A loop tyrosine of the DUF1801 domain-containing protein from Bacteroidota lies where both helices of a 76-residue minibinder meet their target. From there the site runs across a β-sheet to loops bearing aromatic and charged side chains. All structures and outcomes described here are computational predictions, untested by experiment.

Target sequence: MTFEDFRNDIEAKLNSIADFELQEYHYEPYSFGNGILAYRIKGQIHKFIFDGRENEMTWFSSKPHQKYFGADFKMLMRNNGLELTSDELKNGIKNSAQQRQ

Starting binder sequence: NNEIPTPESIRIERQIRALNIKFFKAELHELYLRGLLEHAPDSAVIIKAALRAGIKKTQRKIKAINKRINELEARL

In silico complex, binder last:
């Protein structure tokens, strides 16, 4: 799975879960195909770090109403398989909004 | 109260955006170094030590950038 495949999969699932806006896209095809996606969802930043060599992703969320990246992020999940289910994505977004109120 | 930008707030926001780019590049650099370390031969002792040192340096850079962004945000 490539970074673009991962992005397309995440956005397809998000389309059925919540309004989202892509805020940051960083892709390094020459460094194992690693990349970072950051979306604004329900007032939080959701950041996905994609490891193109190991087929892993790590998912973080910000505190509510965070305007800028690089501030306080909390890890929600680290997945050794690349596929994040629609239920996992939905629950992580919901739980993150509740816990970080 | 934050909807009309001042010259100072515009300058601060520009600095934060530049730091955001450096932050994400540093995160990807750490990931790259970790990938190199994981796949380095066990016999490459000197190279592995250099990779571990590079990872630690990158982690310190990430922390410093995050601290700077938080300081700048507090001024907005």

Every replacement is made in the binder. Each variant is built on and compared with the working design, initially the starting sequence, and its replacements are kept only where stated.

The first variant changes Glu27 to Trp, removing a first-helix residue that rests on target Ile36 and forms a salt bridge with Lys47. The modelled interaction gets much weaker, and no reliable binding mode emerges. Lost charge pairing and added bulk are both plausible causes.

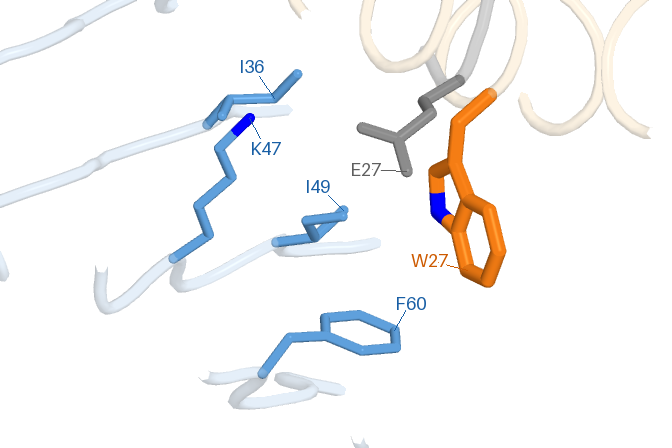
Glu27 to Trp, with the old side chain in gray, the new in orange, and target Ile36, Lys47, Ile49 and Phe60 in blue. Only one of the repeated predictions is pictured each time, with dashes for its possible hydrogen bonds; a bond that most other predictions lack is treated as absent in the text.

Glu27 to Trp is next combined with Ile16 to Trp and Phe24 to Thr. Ile16 touches target Tyr68, while Phe24 spans the sheet and reaches target Phe69. Predicted affinity falls sharply and the binder's placement is uncertain, which Trp27 alone could explain.

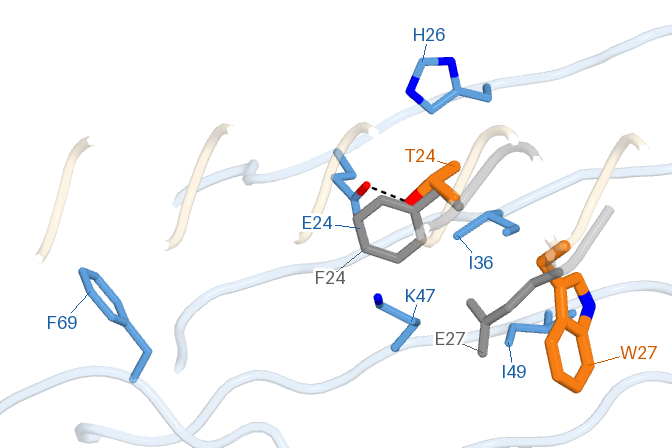
Phe24 to Thr and Glu27 to Trp near target His26, Ile36, Lys47 and Phe69.

Leu31 to Thr, Leu36 to Ile and Ile69 to Leu alter residues that meet target Asn34 and Asp51, Phe32, and Gly70, respectively. The set is expected to reduce affinity. The binder shifts, Ile36 leaves target Phe32, and Glu13 loses target Tyr68, though no single replacement can be blamed.

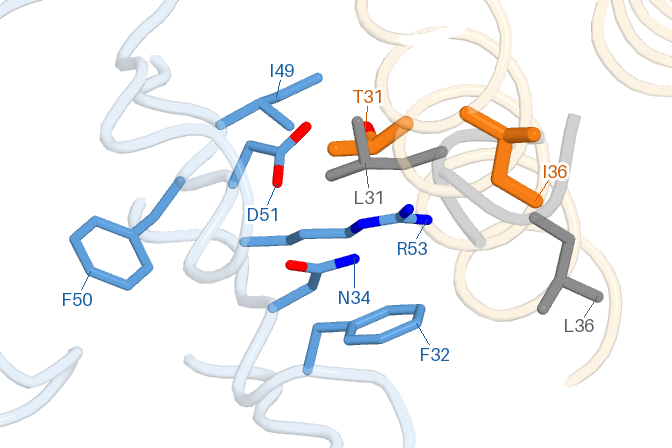
Leu31 to Thr and Leu36 to Ile near target Phe32, Ile49, Asp51 and Arg53.

Another variant changes Glu27 to Leu at the salt bridge, Glu38 to His near target Glu54, and Glu73 to Met against target Tyr68. A far weaker modelled interaction results, without a dependable pose. Loss of the bridge is again a likely contributor.

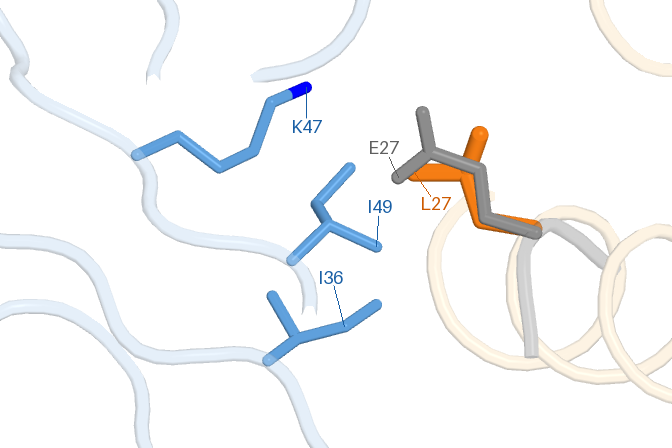
Glu27 to Leu beside target Ile36, Lys47 and Ile49.

Glu38 to Lys reverses a charge lying close to the target's acidic Glu54. The modelled interaction gets stronger, and Lys38 enters the working design. It forms a salt bridge with Glu54, and turning repulsion into attraction apparently outweighs a lost hydrogen bond between the binder's Gly35 backbone and target Arg53.

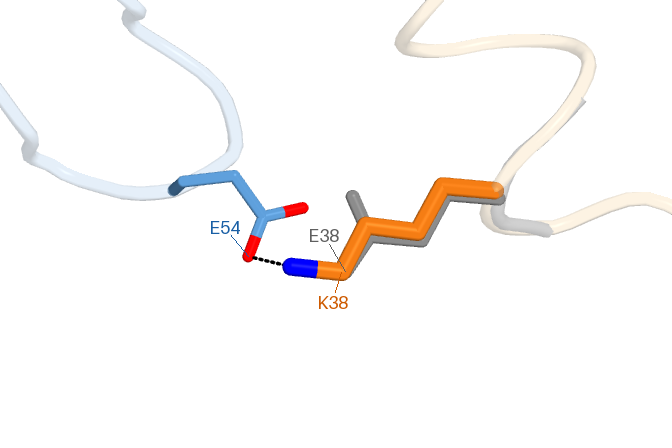
Glu38 to Lys beside target Glu54.

Tyr32 to Arg replaces a ring resting on target Ser31 and Phe32. Expected affinity is essentially unchanged, so tyrosine stays. Arginine reaches the same residues, suggesting that its long side chain can stand in for the ring.

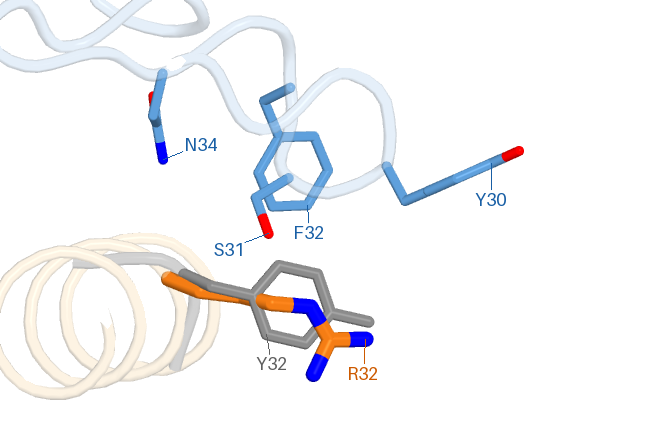
Tyr32 to Arg near target Ser31 and Phe32.

Glu13 to Asp, Phe23 to Tyr and Leu28 to Val come together. Glu13 pairs with target Lys67 and hydrogen-bonds to Tyr68, Phe23 grazes target Lys47 and Phe69, and Leu28 lies across the sheet. The modelled interaction weakens. Tyr23 gains a hydrogen bond to target Lys47 and Val28 keeps leucine's partners, but the shorter Asp13 loses the salt bridge, which may contribute.

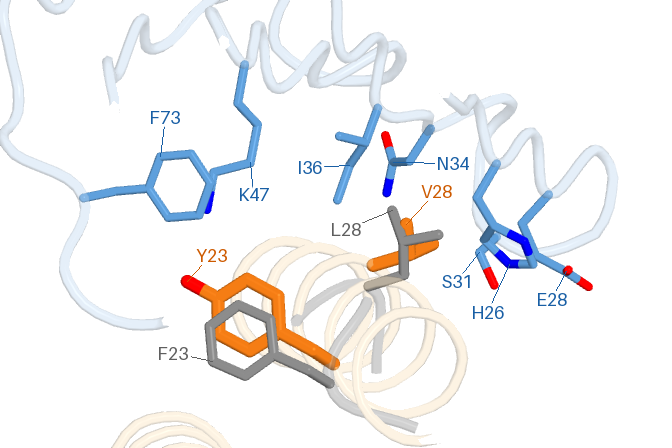
Leu28 to Val and Phe23 to Tyr near target His26, Ile36, Lys47 and Phe73.

Phe23 to Leu, Phe24 to Ser and Leu28 to Lys alter the helix face over target His26, Ile36 and Lys47. They are expected to reduce affinity greatly, and the complex cannot be placed with confidence. Burying a lysine charge against the sheet may be costly.

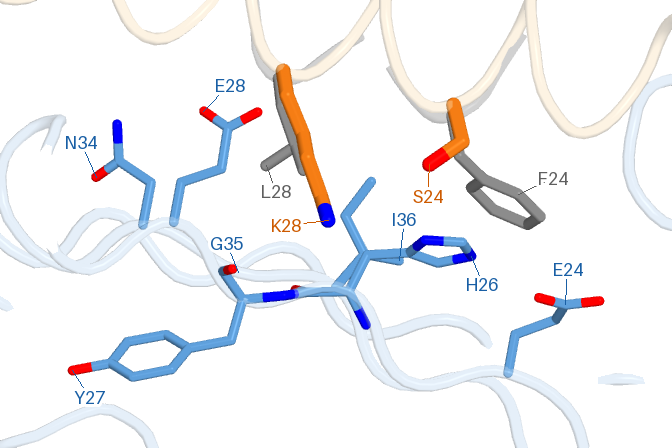
Leu28 to Lys and Phe24 to Ser, overlaid on the earlier pose, near target His26, Glu28 and Ile36.

Asn20 to Asp, Leu28 to Phe and Asn66 to Ile affect a hydrogen bond to target Glu24, packing around target Gly35, and a contact with target Ala71. The modelled interaction becomes much weaker, leaving no trustworthy pose. Asp20 could repel Glu24, and Phe28 could crowd the sheet.

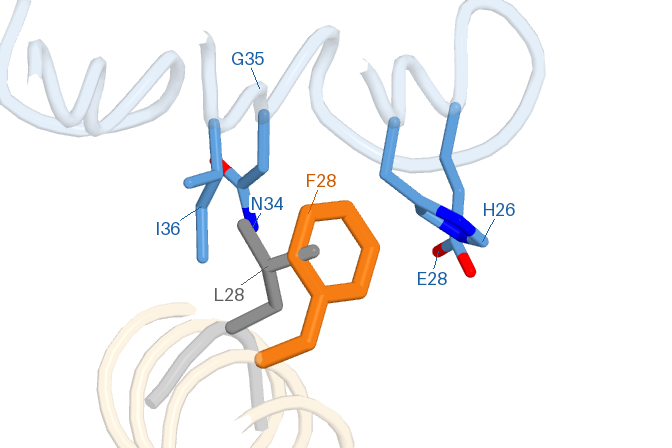
Leu28 to Phe over target His26, Glu28, Asn34, Gly35 and Ile36.

Glu13 to Ile, Ile16 to Leu and Asn20 to His change residues lining the target's Lys67 to Phe69 loop. The combination is expected to enhance affinity and is carried forward. Ile13 lies against target Tyr68, Leu16 and Arg17 reach target Phe69, and His20 retains the hydrogen bond to target Glu24. Nonpolar packing on the rings may more than repay the lost Lys67 salt bridge.

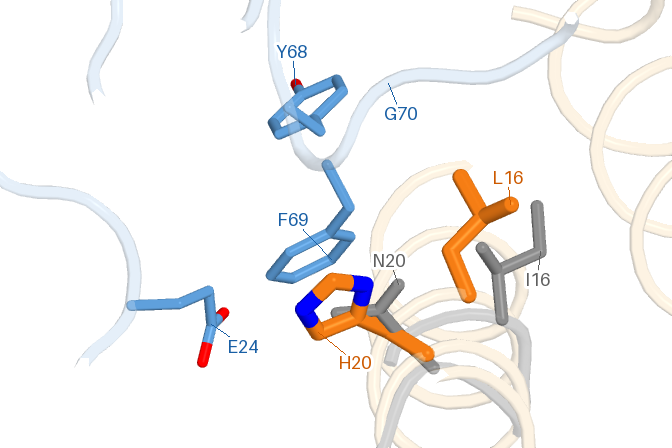
Asn20 to His and Ile16 to Leu near target Glu24, Tyr68 and Phe69.

Ser9 to Asp alters a position with no lasting target contact. The modelled interaction holds steady, and serine is retained. Aspartate also finds no partner, presumably being too far away.

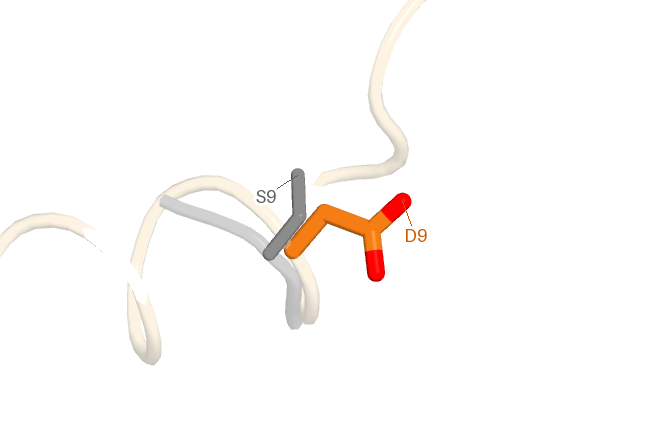
Ser9 to Asp, with no target residue near enough to draw.

Tyr32 to Glu, Lys38 to Phe and Asn66 to Asp replace the partners of target Phe32, Glu54 and Asp72, respectively. Predicted affinity drops steeply, and the docking is uncertain. Phe38 cannot form the salt bridge, and Asp66 may repel the aspartate to which asparagine was hydrogen-bonded.

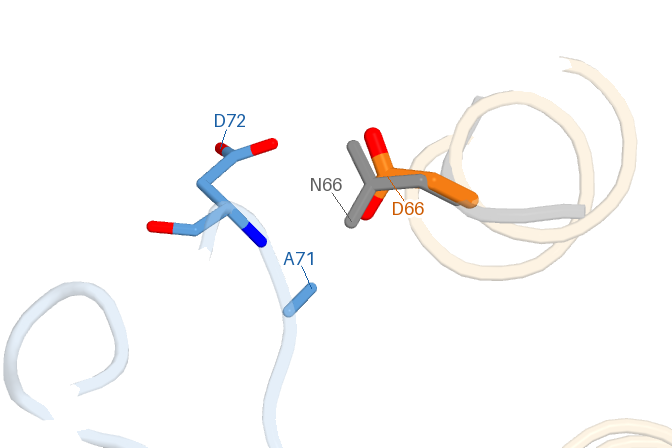
Asn66 to Asp, overlaid on the earlier pose, near target Ala71 and Asp72.

Phe24 to Gln, Asn66 to His and Ile69 to Thr change residues that touch target His26, bond to target Asp72, and brush target Gly70 and Ala71. The modelled interaction gets far weaker. The Asp72 hydrogen bonds disappear, as does Phe23's contact with target Phe73, but these changes do not clearly explain so large a loss.

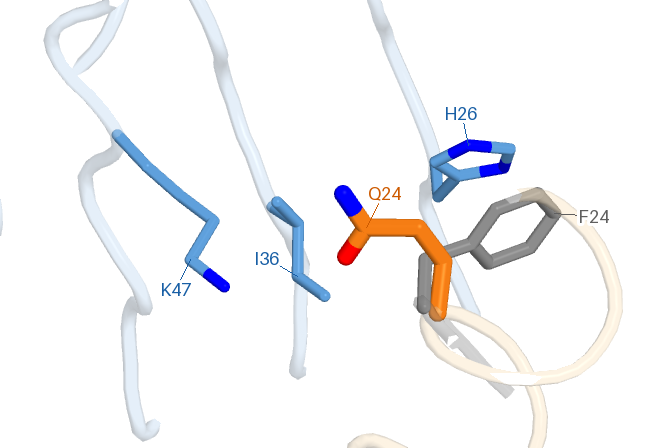
Phe24 to Gln near target His26, Ile36 and Lys47.

His20 to Ile and Asn66 to Lys replace the hydrogen-bond partners of target Glu24 and Asp72, while Gly35 to Ser adds a side chain beside target Arg53. Together they are expected to enhance affinity greatly, and all join the working design. Ile20 nestles against target Glu24, Tyr68 and Phe69, and Lys66 rests on target Ala71. Ser35 touches target Phe32 and hydrogen-bonds to Arg53. A closer fit at both ends of the site probably helps, although the contributions cannot be separated.

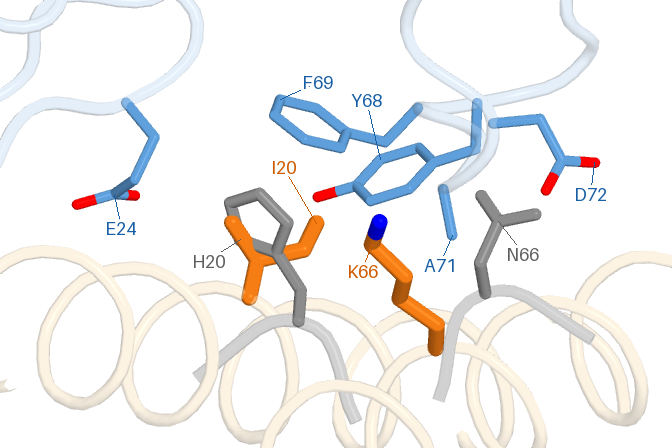
His20 to Ile and Asn66 to Lys near target Glu24, Tyr68, Phe69, Ala71 and Asp72.

Phe24 to Ala removes a ring contacting target Glu24, Tyr25, His26, Ile36, Ala38, Lys47 and Phe69. The modelled interaction is about as strong as before, and phenylalanine remains. Ala24 touches only target His26, while contacts elsewhere rearrange, including a new hydrogen bond from Asn70 to target Asp72. These may compensate, so extensive contact need not make a residue essential.

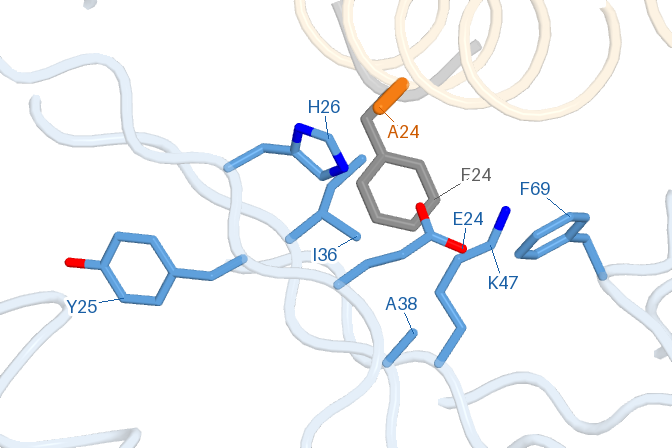
Phe24 to Ala near target His26, Ile36, Lys47 and Phe69.

Leu31 to Glu puts an acid where leucine meets target Asn34 and Asp51. This is expected to reduce affinity severely, and no convincing pose survives. A partly buried carboxylate next to Asp51 probably suffers both desolvation and repulsion.

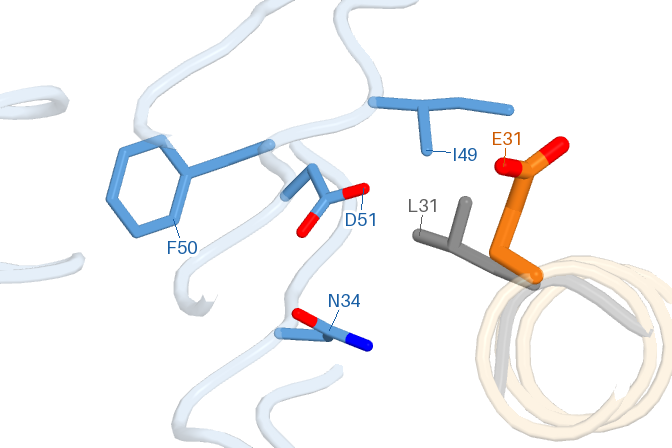
Leu31 to Glu, overlaid on the earlier pose, near target Asn34, Ile49 and Asp51.

Phe24 to Ile, Glu27 to Tyr and Ser35 to Met affect the sheet packing, the salt bridge to target Lys47 and the hydrogen bond to target Arg53. The modelled interaction is much weaker, with the binder's position unresolved. Losing both polar links is a plausible cause, consistent with the other Glu27 variants.

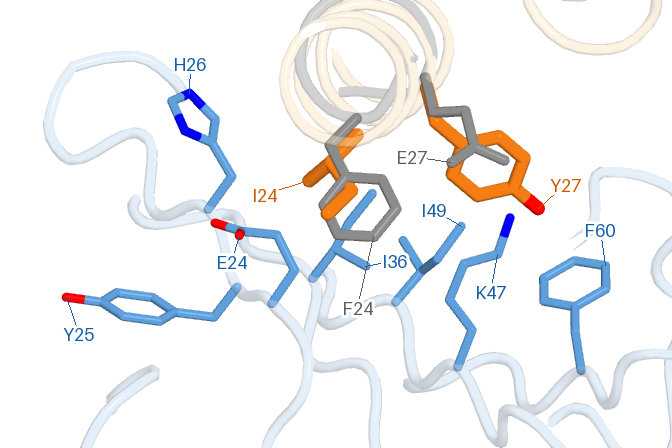
Phe24 to Ile and Glu27 to Tyr, overlaid on the earlier pose, near target His26, Ile36 and Lys47.

The best design of the series carries Ile13, Leu16, Ile20, Ser35, Lys38 and Lys66, and its predicted affinity is far above that of the start.

Final binder sequence: NNEIPTPESIRIIRQLRALIIKFFKAELHELYLRSLLKHAPDSAVIIKAALRAGIKKTQRKIKAIKKRINELEARL

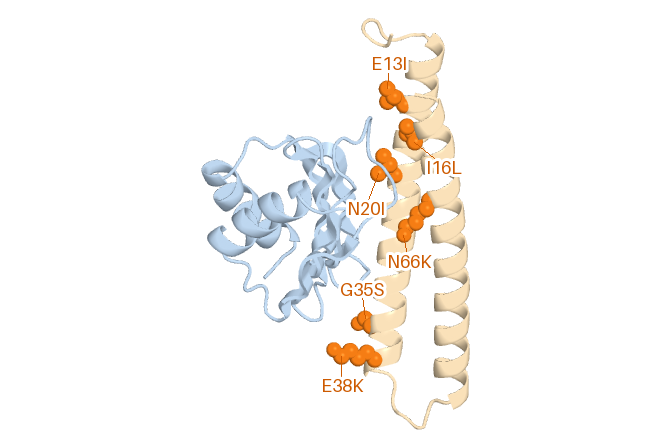
The final complex, with the target pale blue, the binder pale orange, and side chains that differ from the start as orange spheres.

The predictions favor a helix that lays nonpolar side chains, Leu28 and Leu31, across the target's sheet and complements the surrounding charges. Single replacements most clearly support an acid at binder position 27 for target Lys47, a base at 38 for target Glu54, and no acid at 31 beside target Asp51. Grouped replacements support aliphatic residues at 13, 16 and 20 against target Tyr68 and Phe69, a small hydrogen-bonding residue at 35, and lysine at 66. They argue, less decisively, against a charge or a ring at 28 and acids at 20 or 66. Position 9 tolerates aspartate, 32 arginine and 24 alanine, each without predicted gain.